# Shaping a minibinder against an HTH cro/C1-type domain-containing protein

The target is an HTH cro/C1-type domain-containing protein, and the sequence used here may be just one domain of it. Its site combines beta strands with neighboring loops, offering a mix of hydrophobic side chains, charges and exposed backbone.

Target sequence: MVLADASLDLIGSRLKSWRQKRGMTLDELSAATDISASTISRLESGKRAPNLELVVPIARALRLELDDLVPRSVPDPRVPRITKRVGEVTYVSLSPDSSPVQTYKVTLPATPPGTLVVPELRVHDGYEWLYVLDGRLRLVLGEHDVVLGPGEAAEFDTRTPHWLAASGIGPVDLLTIFSKEGKRIHLRARPTPSGNNN

The binder is an 87-residue minibinder that meets the site with an N-terminal loop and its first two helices.

Starting sequence: MPGPMGRKLTAEQALKYADKLIEKMKNAKSDEEFLRLLKRFLYLLHSIDPEKAAEMKREVKEPKKEGDWEAVIKITEKYRDFLRSLA

This is the structural model for those sequences.
């Protein structure tokens, strides 16, 4: 994207800053690297794109590691709030779309008073964990028809016929975690040799 | 994104679960367990065909009231055969 070019421009300005801090002229750095002073000047000003054939000799002559030249920033860790409605159910995304584990805040609507609600069972490939934030959840899952209150959780294989609804006079808010890869929830890759041969 | 309600059951999926429910009904250790399993079967049938589920509910009403569990099982098997005809 456009900002990638700005990042490359910062390598040049960092090279100039370090050259000046080391007290070296362009001619001195040219002599130490066999790179022309005009090439070094264009690199420092962003008029020449950096490449390893230029940057490595210059970094060596300035006694730098490559990490000294590359700006490092921690990406913004916040997840944008994207709200979706499916029927009367509201989903707020709590994880990026690229995440292998999808996390949502789900709001199920109140059940109208005096309405007999017959579950319409559904299936999905994957595995789900849920936690009740507020309200009461009716969960129909296979043989089970149970109610969970705040602080209670359930987990299940979504290929089992299931149905979720608010139980009580108000809506229910859930935290949900869903994974298409089955029962396990993978937050990061686990190194194979960890904890073995120290 | 999770299919928040998932996808609609196929007749083949419903049939597999219907067979499991009937086997459990036959081995139920109490009237309460039997009636709970019957309700789960009715939910399953409703998810495929609400009109058939309503029909079955009416049909099991009297045998259920009389405690004639064998008659209820026979009716349940009739509606499992309906699911099989759709699979």
């Amino acid at each position: 994207m456009v900002l990638a070019d700005a990042s490359l421009d910062l390598i040049g300005s960092r090279l100039k800053s370090w050259r000046q801090k080391r007290g070296m002229t362009l001619d001195e750095l040219s002599a130490a690297t066999d790179i022309s002073a005009s090439t070094i000047s264009r690199l420092e000003s962003g008029k020449r794109a950096p490449n390893l054939e230029l940057v490595v000799p210059i970094a060596r002559a300035l006694r730098l590691e490559l990490d000294d030249l590359v700006p490092r920033s921690v990406p913004d860790p916040r997840v944008p709030r994207i709200t979706k409605r499916v029927g009367e159910v509201t989903y707020v995304s709590l994880s990026p779309d690229s995440s292998p584990v999808q996390t949502y805040k789900v709001t199920l609507p109140a059940t109208p008073p005096g309405t007999l609600v017959v579950p319409e069972l559904r299936v999905h490939d994957g595995y789900e964990w849920l936690y009740v934030l507020d309200g009461r959840l009716r969960l129909v899952l296979g043989e089970h028809d149970v109610v969970l209150g705040p602080g209670e959780a359930a987990e299940f294989d979504t290929r089992t016929p299931h149905w979720l609804a608010a139980s009580g006079i108000g809506p229910v808010d859930l935290l949900t975690i869903f994974s298409k890869e089955g029962k396990r929830i993978h937050l990061r890759a686990r190194p194979t040799p960890s904890g073995n041969n120290n | 994104m999770p299919g928040p309600m998932g996808r609609k059951l196929t007749a083949e999926q419903a049939l597999k679960y219907a067979d499991k429910l009937i086997e459990k009904m036959k081995n139920a250790k109490s009237d309460e367990e039997f009636l709970r399993l019957l309700k789960r079967f009715l939910y399953l049938l409703h998810s495929i065909d609400p009109e058939k589920a309503a029909e079955m509910k009416r049909e099991v009403k009297e045998p259920k009231k009389e405690g004639d569990w064998e008659a209820v099982i026979k009716i349940t098997e009739k509606y499992r055969d309906f699911l099989r005809s759709l699979a």

Every structure and binding change below comes from a computer prediction, and none is measured in the lab. Each variant is built on and compared with the current lead, the best design up to that point.

## The N-terminal loop

Binder R7 makes a backbone-to-backbone hydrogen bond with target V123. What does R7K do?

Result: Predicted binding is about the same, and the starting design remains the current lead. K7 keeps the bond, and the backbone of binder G6 gains one to target R122. A contact made through the backbone probably cares little which long, positive side chain is attached.

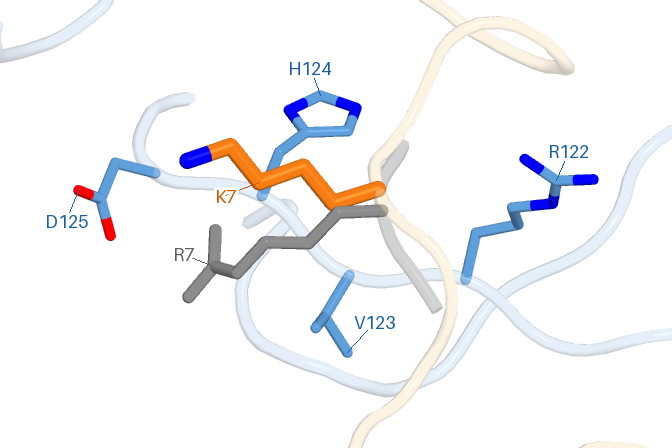
R7K beside target R122, V123, H124 and D125, with the old side chain in gray, the new one in orange and target residues in blue. Dashes in these pictures mark polar contacts in a single prediction; the text follows the consensus of the predictions, so the two can differ.

Binder M5 only grazes target V89, Y91 and R122. What if M5H is combined with R7K, at the backbone link to target V123?

Result: The pair is expected to make little difference and is set aside. The H5 backbone hydrogen-bonds to target H124 and H162, and K7 keeps its link, while binder Y43 loses contact with target V118. New hydrogen bonds do not automatically improve a design.

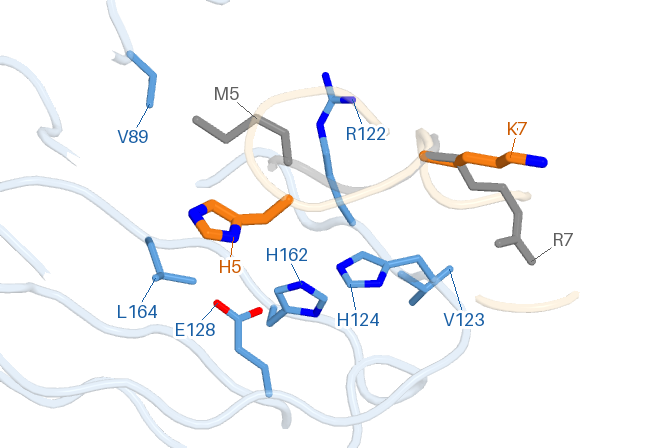
M5H and R7K, with target residues including R122, V123, H124 and H162.

## Helix 2 and the loop beside it

Binder R40 lies against target E143, hydrogen-bonds to its backbone and forms a salt bridge with target D145. Binder Y43 covers target V118, P119, L121 and V140 and hydrogen-bonds to R138. How do R40P and Y43M fare together?

Result: Predicted binding is essentially unchanged, and neither mutation is kept. P40 retains only the packing against target E143, and M43 reaches only target P119 and L121. Elsewhere, binder G6 bonds to target R122, binder Y17 meets target T160, and binder K39 nears the like charge of target R138. The contacts do not explain why such losses, and a proline in a helix, are tolerated.

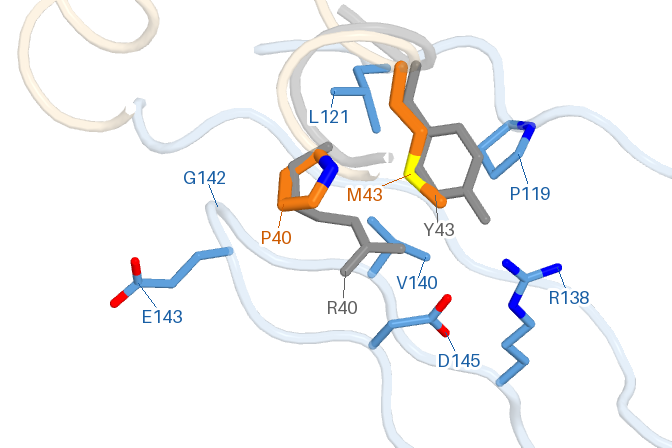
R40P and Y43M, with target residues including P119, L121, R138, E143 and D145.

Binder L9, in the loop, rests on target V123 and P161. What happens with L9G?

Result: The variant is predicted to bind far more weakly and is dropped. It cannot be placed reliably on the target. Glycine removes the side chain and frees the backbone, which suggests that leucine serves as a hydrophobic anchor.

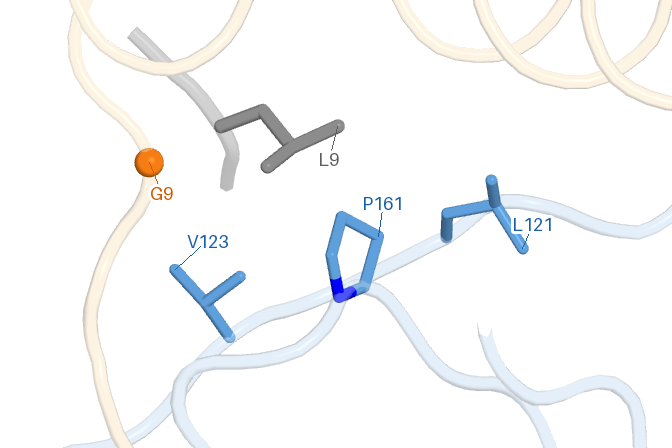
L9G overlaid on the earlier design's pose, with target L121, V123 and P161.

Binder M1 touches target K84 and Y104, M5 makes only glancing contacts, and R40 engages target E143 and D145. What comes of M1G, M5G and R40I?

Result: The combination is expected to help and becomes the current lead. I40 gives up arginine's polar bonds and lies along target G142, E143 and H144. The new glycines hardly touch the target, but the backbones of binder P2 and G6 now bond to target Y91 and R122, respectively. A less bulky loop may settle more easily, or isoleucine may fit its patch better; no single mutation can take the credit.

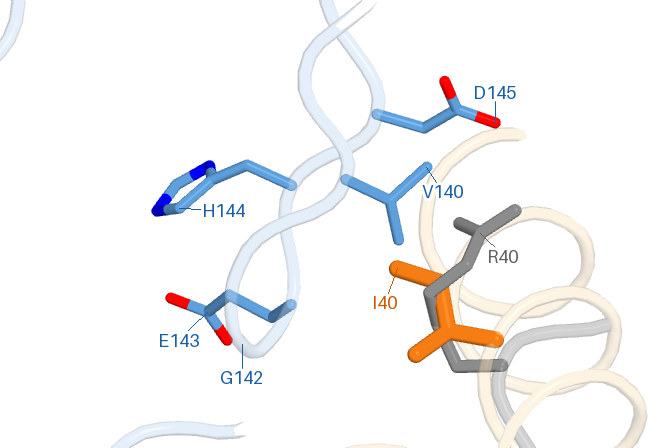
R40I beside target V140, G142, E143, H144 and D145.

Binder K39 forms a salt bridge with target D145 while sitting near the positive target R138. Binder M56, in helix 3, has no steady target contact. What about K39R with M56L?

Result: This variant is predicted to bind more tightly, and both mutations are carried forward. R39 has the same charged neighbors, L56 still makes no steady contact, and binder L9 adds packing against target R122. Arginine may pair better with aspartate, or leucine may steady the binder's fold, but the contacts leave the cause open.

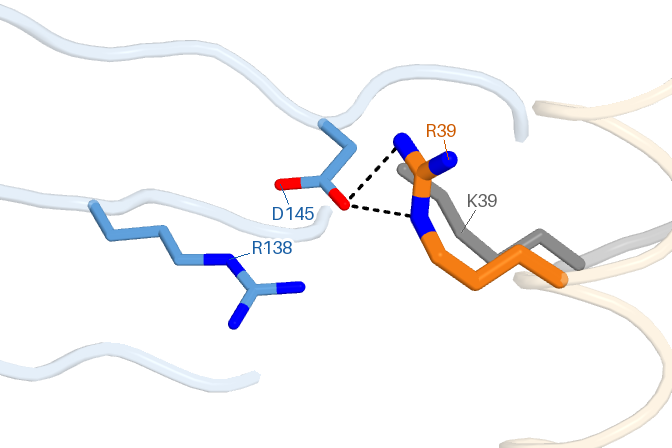
K39R with target R138 and D145.

Binder L9 now nestles among target L121, R122, V123 and P161. How does L9R fare?

Result: The mutation is expected to hurt badly and is discarded. No dependable pose emerges. A likely reason is that a long, charged side chain is costly to bury against a largely nonpolar patch.

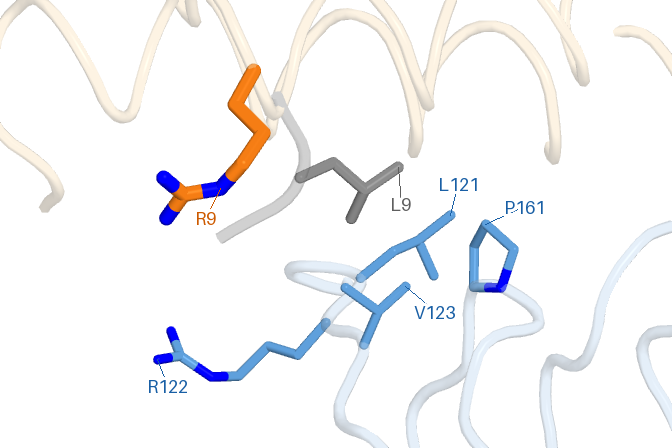
L9R overlaid on the earlier design's pose, with target L121, R122, V123 and P161.

## Where the helices meet the target's loops

Binder L21, in helix 1, touches target E143. In helix 2, R39 pairs with target D145, and Y43 spans the hydrophobic patch around target L121 while bonding to R138. What follows from L21Y, R39N and Y43M?

Result: Predicted binding is far weaker, with no trustworthy placement, so the current lead stands. Y43M is tolerated in the earlier pairing with R40P, so it cannot simply be blamed. Crowding by Y21, loss of the charge at 39, or the changes together may be responsible.

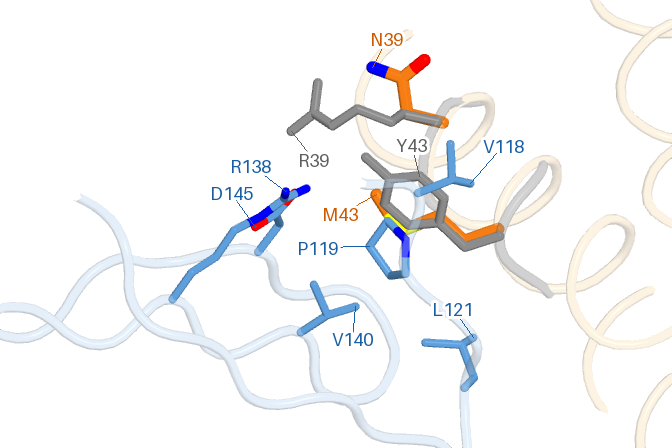
Y43M and R39N with target V118, P119, L121, R138, V140 and D145.

Binder P4 leans on target Y91, L9 sits on its hydrophobic patch, and I40 lies against target E143 and H144. What do P4I, L9V and I40M do?

Result: The set is expected to hurt and is not kept. I4 has no lasting contact, V9 loses target V123, and M40 touches target E143 and D145. Binder H46 gains a hydrogen bond to target E120, which apparently fails to offset the looser packing of the loop.

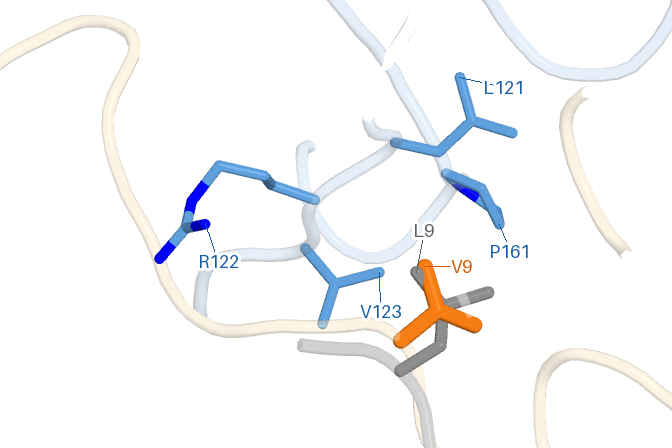
L9V with target L121, R122, V123 and P161.

Binder Y17, in helix 1, rests against target G142, T160 and P161. What is the effect of Y17F?

Result: The variant is predicted to bind more tightly and becomes the current lead. F17 keeps target G142 and P161 but lets go of T160. Binder P4 picks up target V89, while binder L44 eases away from target L121. Only a hydroxyl is removed, so this spot plausibly prefers a ring with no polar group to pull out of water.

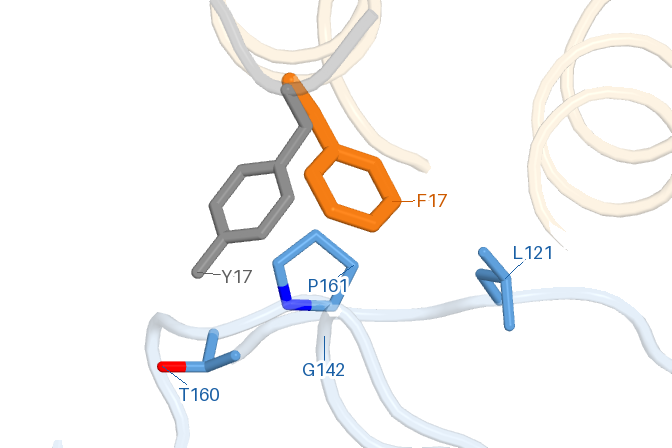
Y17F with target L121, G142, T160 and P161.

## The N-terminal tip and its neighbors

The backbone of binder G1 hydrogen-bonds to target H124, and binder K8 brushes target R122. What happens with G1Q and K8E?

Result: The pair is expected to hurt a great deal and is rejected. Q1 only skims target V86 and Y91, and E8 has no steady contact. Binder P2 loses its bond to target Y91 and its packing on V106, and binder P4 leaves target V89, although binder L44 regains target L121. The tip seems to be dislodged, perhaps by the added bulk, the charge reversal or both.

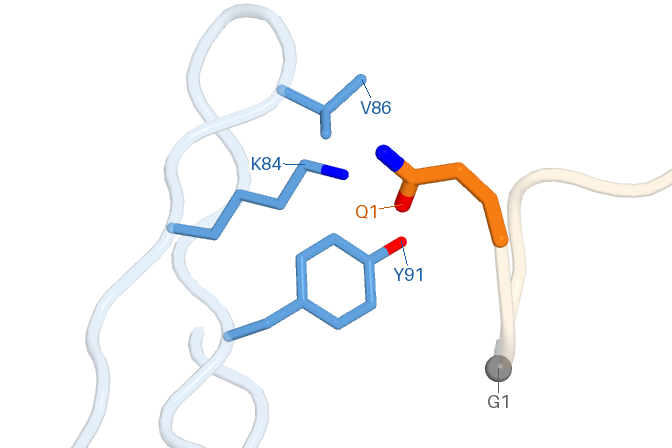
G1Q, with the old binder overlaid on the new pose, near target K84, V86 and Y91.

Binder P2 bonds to target Y91 through its backbone and sits against Y91, V106 and T176. Binder R36 bonds to the backbone of target E143, and binder L44 lightly touches target L121. How do P2S, R36S and L44K fare?

Result: The variant is predicted to bind much more weakly, lacks a reliable pose and is dropped. Losing proline's ring, losing arginine's reach and placing a charge near a leucine are all plausible causes that this variant cannot separate.

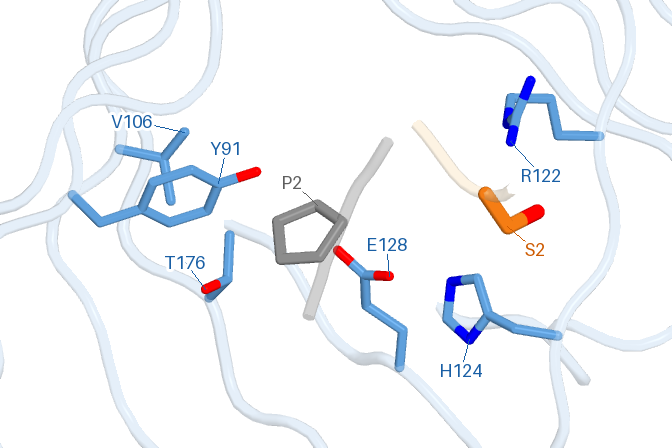
P2S overlaid on the earlier design's pose, with target residues including Y91, V106 and T176.

## Around target L121 to D125

Binder L9 contacts target L121, R122, V123 and P161, while binder K24 packs against target E143 and forms a salt bridge with it. What do L9Q and K24R change?

Result: Predicted binding weakens sharply, and the current lead stays. R24 preserves lysine's contacts, but Q9 keeps only target V123 and P161. Packing also shifts elsewhere, with binder P2 losing target T176 and binder F17 trading target G142 for T160. The polar glutamine is the likelier culprit, though it is not tested alone.

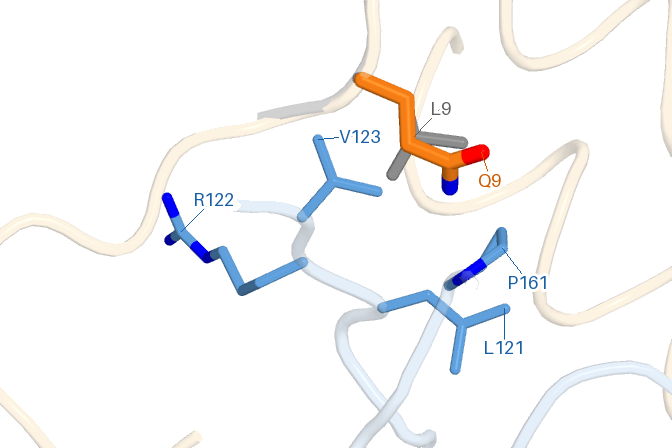
L9Q with target L121, R122, V123 and P161.

Binder R7 now has a salt bridge to target D125 as well as its backbone bond to V123. What does R7K do in this setting?

Result: The mutation is expected to be roughly neutral and is not adopted. K7 keeps the backbone bond without the salt bridge, suggesting that the bridge adds little. Binder G1 gains a backbone bond to target H162, and binder P4 loses target V89.

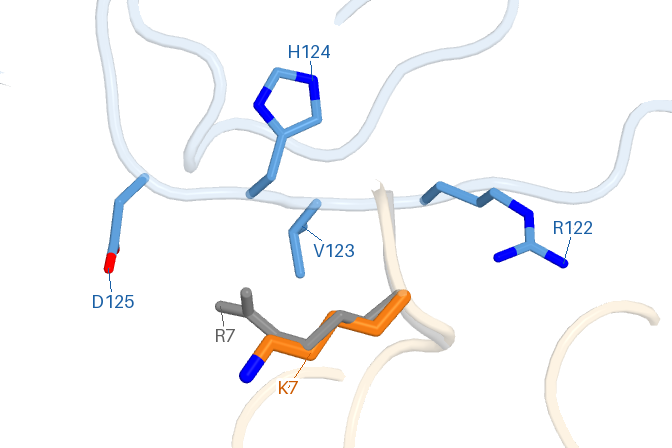
R7K with target R122, V123, H124 and D125.

Binder G3 has no steady partner, while L9 sits among target L121, R122, V123 and P161. What about G3A with L9I?

Result: The variant is predicted to bind far more weakly and is not kept. A3 reaches target F178 and binder L44 meets target L121, but I9 loses target L121 and R122, and binder P4 loses target V89. Isoleucine branches closer to the backbone than leucine and may fit poorly, though alanine could also restrict the loop.

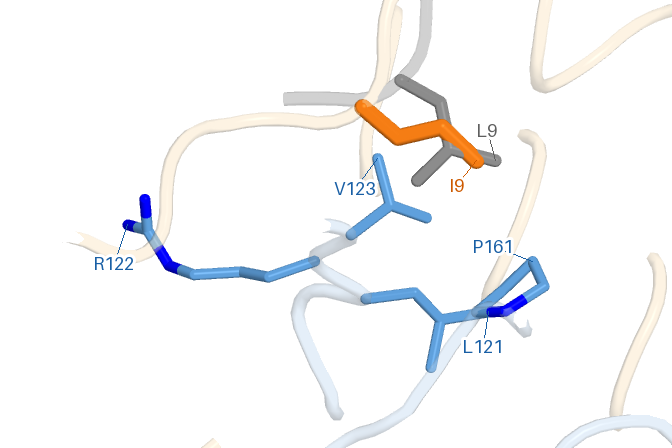
L9I with target L121, R122, V123 and P161.

## The whole interface

The best design overall carries M1G, M5G, Y17F, K39R, R40I and M56L. It is predicted to bind far more tightly than the start, with a confidently modelled interface.

Final sequence: GPGPGGRKLTAEQALKFADKLIEKMKNAKSDEEFLRLLRIFLYLLHSIDPEKAAELKREVKEPKKEGDWEAVIKITEKYRDFLRSLA

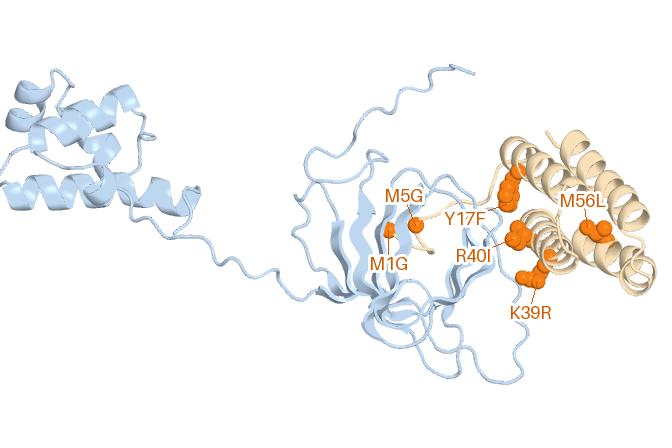
The final complex, with the target in pale blue, the binder in pale orange and side chains that differ from the start as orange spheres.

The predictions most clearly favor leucine at binder position 9, against target L121, R122, V123 and P161, and phenylalanine over tyrosine at 17, against target G142 and P161. They also favor a slim N-terminal loop, with glycines at 1 and 5 and P2 on target Y91, though that evidence comes from combined mutations. Binder position 7 holds target V123 through its backbone and accepts arginine or lysine.

On the helices, the favored design meets target E143 to D145 with positive K24, R36 and R39 and nonpolar I40. Binder Y43 covers the patch around target L121, flanked by binder H46 and S47, although methionine at 43 is tolerated in one setting.

Above all, the predictions argue against replacing binder L9: glycine and arginine are each expected to hurt alone, and valine, glutamine and isoleucine in combination with other mutations. They also disfavor combinations that pull the loop's tip off the target's strands or strip several helix contacts while adding bulk or charge nearby.